Designing a minibinder against an actinomycete alpha/beta fold hydrolase

The surface that the binder covers on this Actinomycetes hydrolase is made of short helical stretches and the loops beside them. It is rich in alanine, threonine and glycine, with a few larger hydrophobic side chains. The binder, 73 residues long, lays its strands across it. All structures and binding effects described here are computed, not measured.

Target sequence: MATFVLVPGGWHGAWSFEQVVPLLGRAGHTVHALTLTGLRPDDDEATVAAANLDTHADDVLRLLDEARLTGVTLVGHSYGGMVITVAADRARGRVARLVHLDAYVPRDGDSCWSSTSEEYRQAFLSGAAGTGYSVLPPAGGDPRRRPHPLASLVQTARLTGVVDEVPQREFVY

Starting binder: VKLEIETKGNTTTSRATKDGRTFEETKRRDPETGEIIERTNKITSPRGNRVIFKLTYELKDGKYVLTSVTITQ

Every change is to the binder, and each variant is built on and compared with the running best.

What happens with I71V, which trims a sixth-strand isoleucine resting against the target's Trp113 and Val154? Predicted binding is far weaker, and the starting design stays. No reliable bound arrangement emerges. In this sequence, the fit may depend on that extra methyl group.

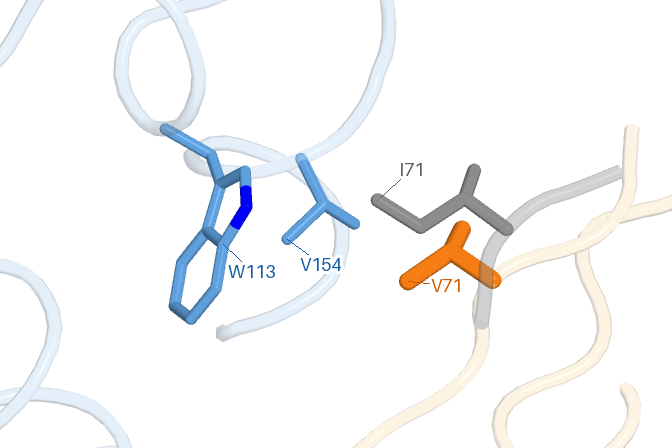
I71V beside the target's Trp113 and Val154, with the old side chain gray, the new one orange and target residues blue. Dashes in these pictures mark polar contacts in a single prediction; a bond that most other predictions lack is treated as absent in the text.

Can K2D matter, when the binder's Lys2 sits in a loop without lasting target contact? Predicted binding is improved, and this becomes the running best. Asp2 makes no lasting contact either, while the binder's Gln73 loses its touch on the target's Gln155 and its hydrogen bond to the Thr156 backbone. The contacts do not explain the gain.

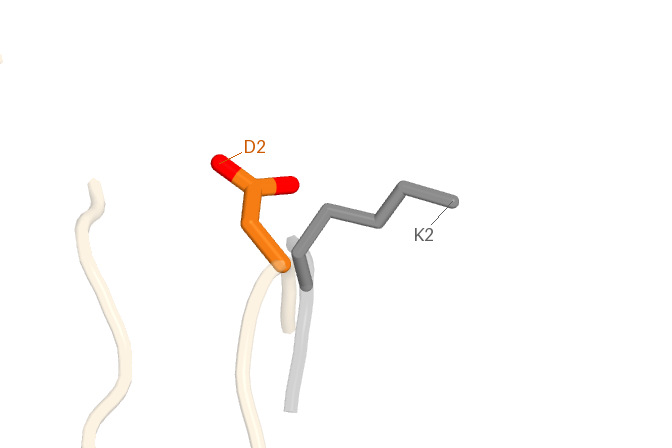
K2D, with no target residue near enough to draw.

What about V51M, which lengthens a fifth-strand residue lying against the target's Gln155? Predicted binding is much stronger, and the change is kept. Met51 reaches the target's Asn52 and Ala151 as well as Gln155. The binder's Val1 also meets the target's Ala46, and its Leu55 meets Leu150. A long, flexible side chain probably fills space that valine leaves open.

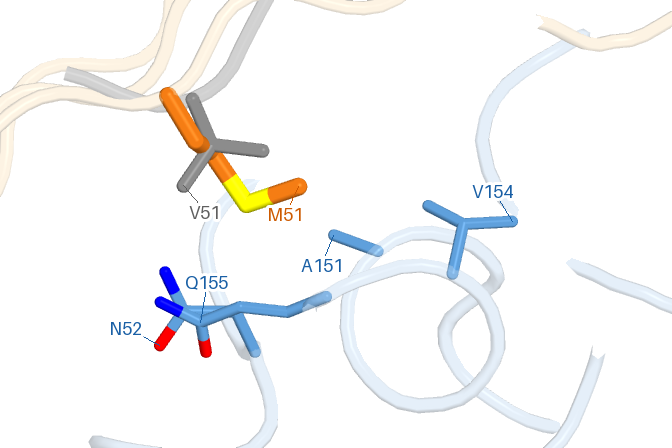
V51M with the target's Asn52, Ala151, Val154 and Gln155.

How do E25Q and V69I fare together? The binder's Glu25, on the third strand, has no regular partner, and its Val69, on the sixth, leans on the target's Trp113. The variant is superior by the score, and both changes carry forward. Gln25 forms a hydrogen bond to the target's Thr131 backbone, while Ile69 adds contact with Leu125 and Leu150 and a backbone hydrogen bond to Trp113. Either the new amide or the fuller packing could be responsible.

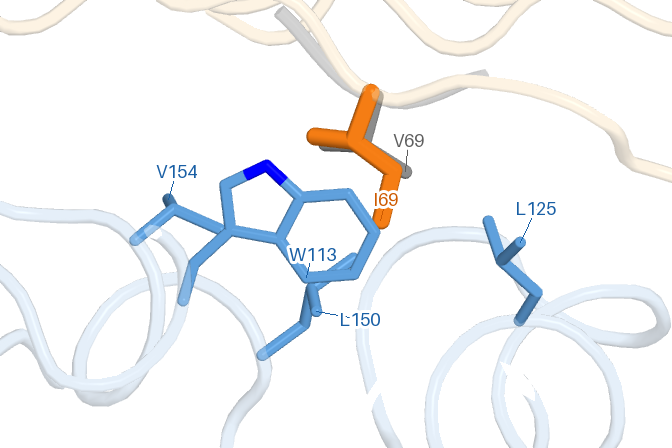
V69I with the target's Trp113, Leu125, Leu150 and Val154.

What follows from combining K18V and S68E? The binder's Lys18, on the second strand, forms a salt bridge with the target's Asp44, and its Ser68 just grazes Leu125. Predicted binding is unchanged, so neither is kept. Val18 settles against the target's Ala46 and Thr47, and Glu68 pairs with Arg121. The new contacts may simply offset the lost bridge.

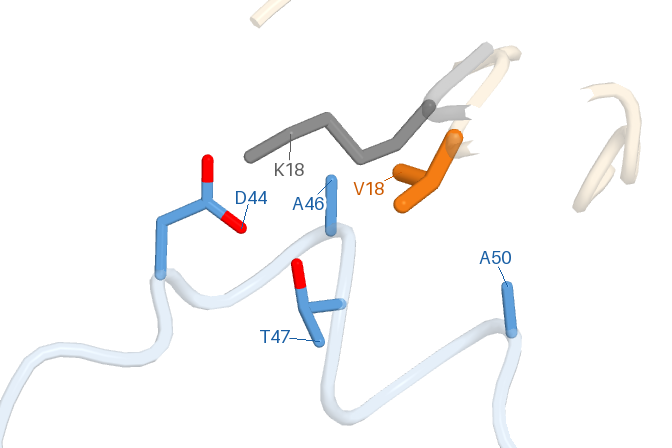
K18V with the target's Asp44, Ala46, Thr47 and Ala50.

What does F53I do, replacing a fifth-strand ring that covers the target's Leu150, Ala151 and Val154? The predicted effect is neutral, and Phe53 stays. Ile53 holds Ala151 and Val154 but lets go of Leu150, as does the binder's Ile69. New contacts, from the binder's Arg21 to the target's Ala50 and from Gln73 to Thr156, may compensate.

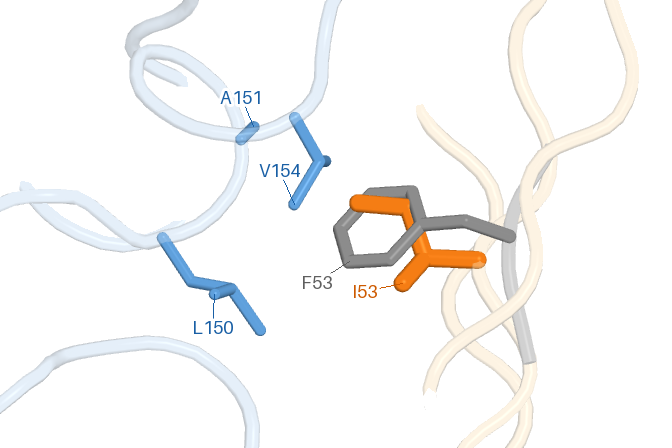
F53I with the target's Leu150, Ala151 and Val154.

And K18V alone, removing the lysine that pairs with the target's Asp44? Predicted binding is about the same, and the running best stands. Valine again meets the target's Ala46 and Thr47, while the binder's Arg21 loses a hydrogen bond to Asn52. Nonpolar contact seems a fair trade for the salt bridge.

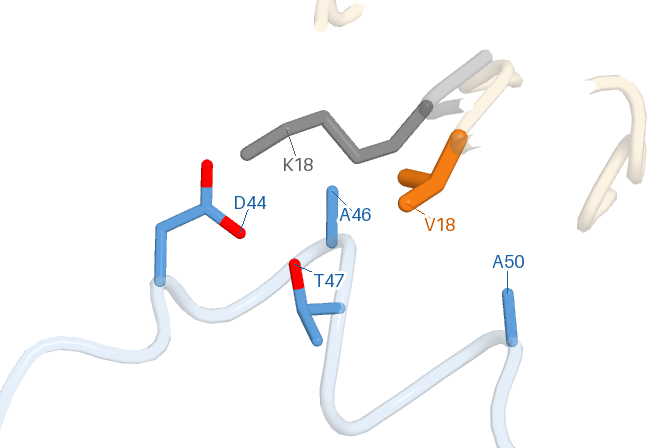
K18V alone, with the target's Asp44, Ala46, Thr47 and Ala50.

What if M51Q puts an amide where methionine now touches the target's Asn52, Ala151, Val154 and Gln155? Predicted binding is unchanged, and Met51 remains. Gln51 keeps contact with Gln155 and makes hydrogen bonds to Asn52 and the Ala151 backbone. This partly polar site appears to value reach, accepting either chemistry.

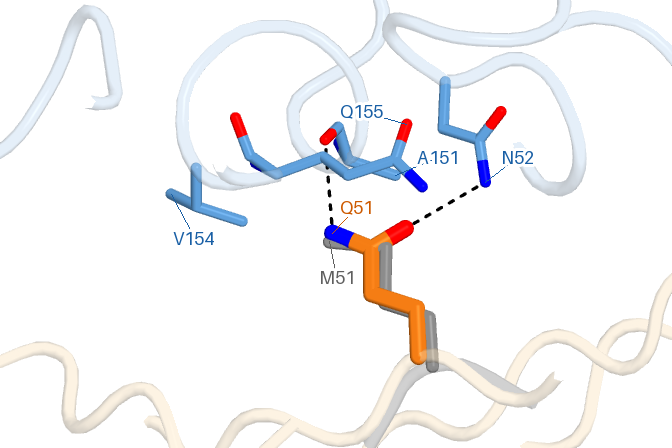
M51Q with the target's Asn52, Ala151, Val154 and Gln155.

How does I43V fare, shortening a fourth-strand residue set against the target's Ala50? It is level by the score and is not adopted. Valine still touches Ala50, so the extra methyl group probably contributes little.

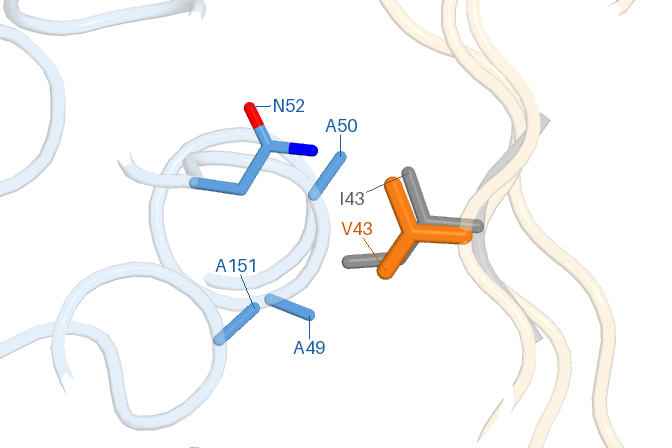
I43V with the target's Ala49, Ala50, Asn52 and Ala151.

What happens when I69V restores valine where isoleucine contacts the target's Trp113, Leu125 and Leu150? The predicted effect is neutral, and Ile69 stays. Val69 touches Trp113 and Val154, without the leucine contacts or the backbone hydrogen bond. This suggests that the earlier paired gain does not rest on isoleucine alone, and that the binder's Gln25 may contribute.

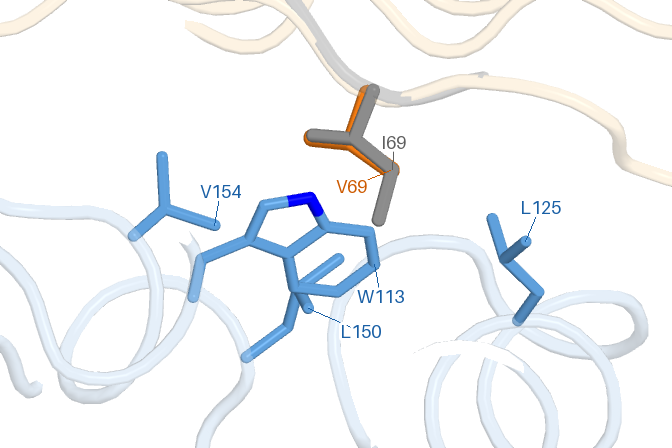
I69V with the target's Trp113, Leu125, Leu150 and Val154.

What of F53M with I69L? The binder's Phe53 covers the target's Leu150, Ala151 and Val154, and its Ile69 spans Trp113, Leu125 and Leu150. Predicted binding is unchanged, and neither is kept. Met53 preserves the ring's partners, whereas Leu69 retains only Trp113. The patch seems to accept several hydrophobic shapes.

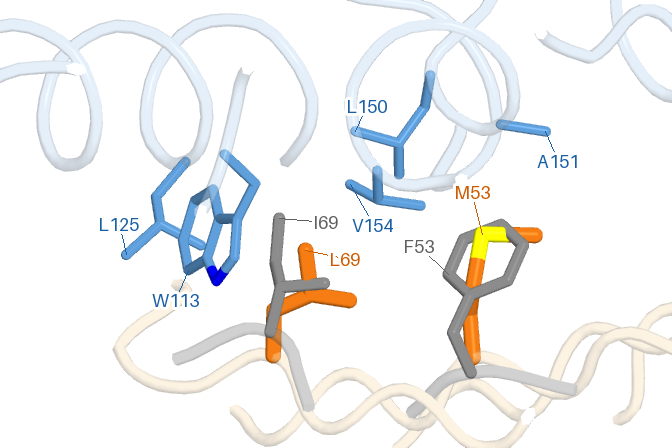
F53M and I69L with the target's Trp113, Leu125, Leu150, Ala151 and Val154.

Where do F53V and T67K lead? One shrinks the ring over the target's Leu150, Ala151 and Val154, and the other replaces a sixth-strand threonine that only brushes Leu125. The variant ties with the running best, which stays. Val53 reaches only Val154, and Lys67 remains marginal. New hydrogen bonds from the binder's Gln73 to the target's Thr156 may make up for the thinner packing.

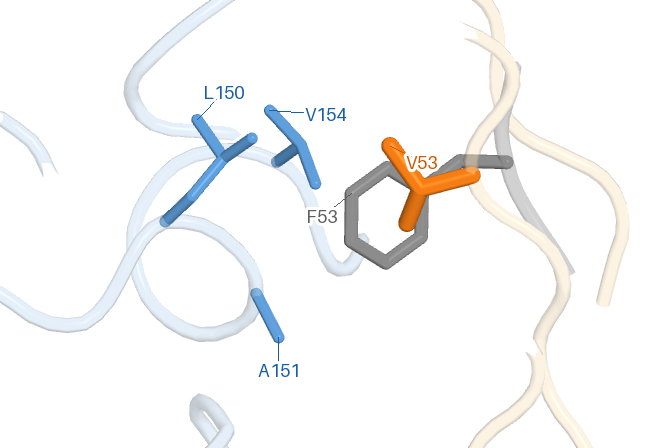
F53V with the target's Leu150, Ala151 and Val154.

What if M51V and I69V come together? The binder's Met51 touches the target's Asn52, Ala151, Val154 and Gln155, and its Ile69 touches Trp113, Leu125 and Leu150. Predicted binding is reduced, and the pair is dropped. Val51 keeps only Gln155, and Val69 only Trp113. Since I69V alone is neutral, the shorter reach at position 51 is the likelier cause.

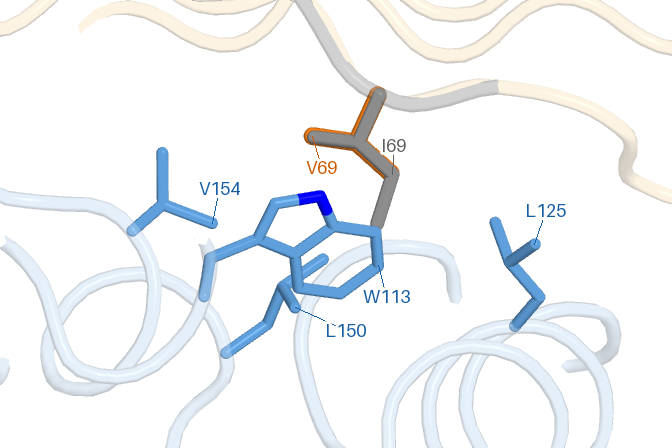
I69V, from the pair with M51V, beside the target's Trp113, Leu125, Leu150 and Val154.

How does the binder respond to V1A, R39E, F53L and L66Y at once? Its Val1 touches the target's Ala46, and its Phe53 covers Leu150, Ala151 and Val154. Its Arg39, on the fourth strand, makes hydrogen bonds to the Gly130 and Thr131 backbone, and its Leu66, on the sixth, nestles against Leu125, Ala128 and Ala129. The predicted effect is strongly negative, and none is kept. The binder finds no dependable placement. Glutamate cannot donate hydrogen bonds as arginine does, and tyrosine may crowd the alanines, but no single change can be blamed.

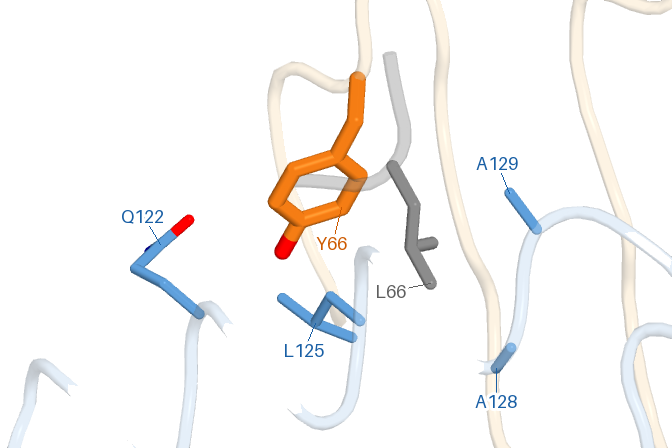
L66Y with the target's Gln122, Leu125, Ala128 and Ala129.

What comes of F23Q, replacing a third-strand ring that lies over the target's Ala49, Ala50 and Tyr133? Predicted binding is unchanged, and Phe23 remains. Gln23 keeps the alanines but loses Tyr133, while the binder's Gln25 gains a hydrogen bond to the target's Gly132 backbone. That bond may balance the lost aromatic contact.

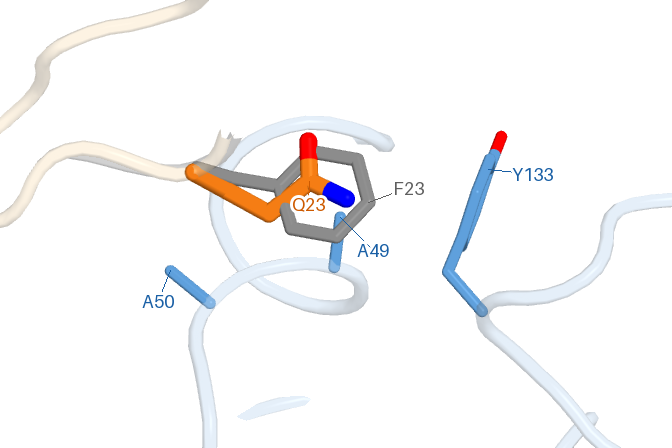
F23Q with the target's Ala49, Ala50 and Tyr133.

What do L3F, R15T, K18V and I71V do as a group? The binder's Leu3, in a loop, and Arg15, on the second strand, have no lasting partners. Its Lys18 pairs with the target's Asp44, and its Ile71 now touches only Val154. Predicted binding is stronger, and all four enter the running best. Phe3 spreads across the target's Glu45, Ala46, Ala49 and Tyr133, and the binder's Val1 gains a backbone hydrogen bond to Asp44. Val18 meets Ala46 and Thr47, Thr15 stays unengaged, and Val71 only skims Val154.

The new ring is a plausible source of the gain, though it is not tested alone. I71V, so costly in the starting design, may be tolerated because the binder's Met51 and Ile69 now cover nearby surface.

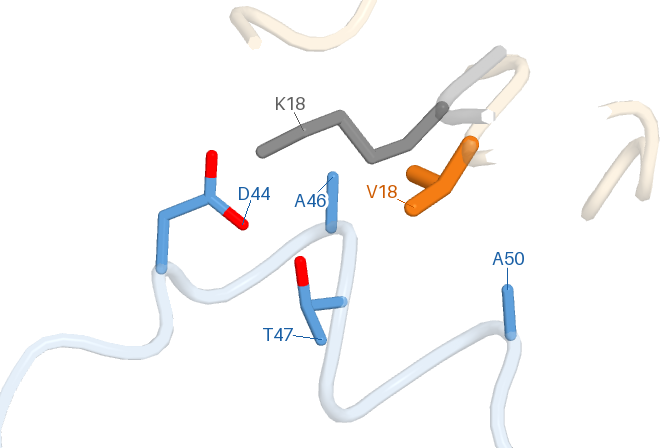
K18V, from the group of four changes, with the target's Asp44, Ala46, Thr47 and Ala50.

What happens with L66Q and I69A? The binder's Leu66 sits against the target's Leu125, Ala128 and Ala129, and its Ile69 against Trp113, Leu125 and Leu150. The variant is far inferior by the score and is discarded, with no trustworthy bound structure. Making one side chain polar and the other tiny probably strips too much hydrophobic cover from this patch, though their shares cannot be separated.

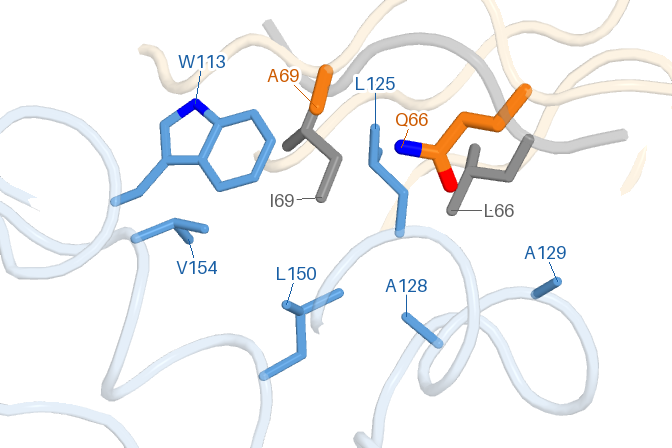
L66Q and I69A laid onto the earlier design's pose, with the target's Trp113, Leu125, Ala128, Ala129, Leu150 and Val154.

What about I43H with F53I, where isoleucine touches the target's Ala50 and phenylalanine covers Leu150, Ala151 and Val154? Predicted binding is unchanged, and neither is adopted. His43 reaches Ala50 and Ala151, Ile53 gives up Leu150, and the binder's Arg21 forms a salt bridge with the target's Asp58. Gains and losses appear to cancel.

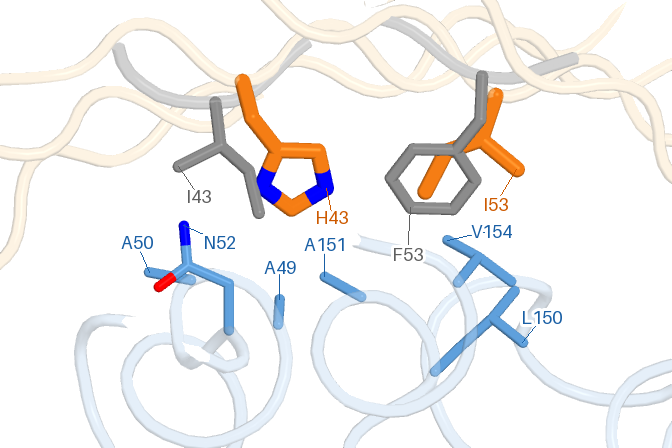
I43H and F53I with the target's Ala49, Ala50, Asn52, Leu150, Ala151 and Val154.

The best design overall carries K2D, L3F, R15T, K18V, E25Q, V51M, V69I and I71V. Its predicted binding is far stronger than the starting design's, and its interface is modelled with confidence.

Final binder: VDFEIETKGNTTTSTATVDGRTFEQTKRRDPETGEIIERTNKITSPRGNRMIFKLTYELKDGKYVLTSITVTQ

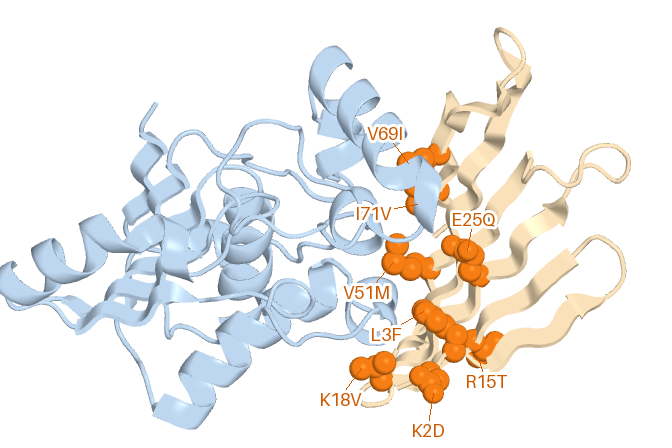
The final complex, with the target pale blue, the binder pale orange and side chains that differ from the start as orange spheres.

What does this target want from a binder? The predictions favor a long side chain at binder position 51, methionine or glutamine, reaching the target's Asn52, Ala151 and Gln155. They favor hydrophobic cover around the target's Trp113, Leu125 and Leu150, supplied by leucine at binder position 66 and isoleucine, valine or leucine at 69. Position 53 accepts several nonpolar shapes, and positions 18, 23 and 43 also allow some freedom.

The favored design places the binder's Phe3 and Phe23 over the target's Ala49 and Tyr133. Its Gln25, Arg39, Asn41 and Tyr57 make hydrogen bonds to the target's backbone from Ala129 to Gly132, so side chains that can donate such bonds suit those positions.

The predictions argue against valine at binder position 51, against trimming 71 without support nearby, and against stripping hydrophobic bulk from 66 and 69 together. Reversing the charge of Arg39 or enlarging Leu66 also calls for caution, although neither is tested alone.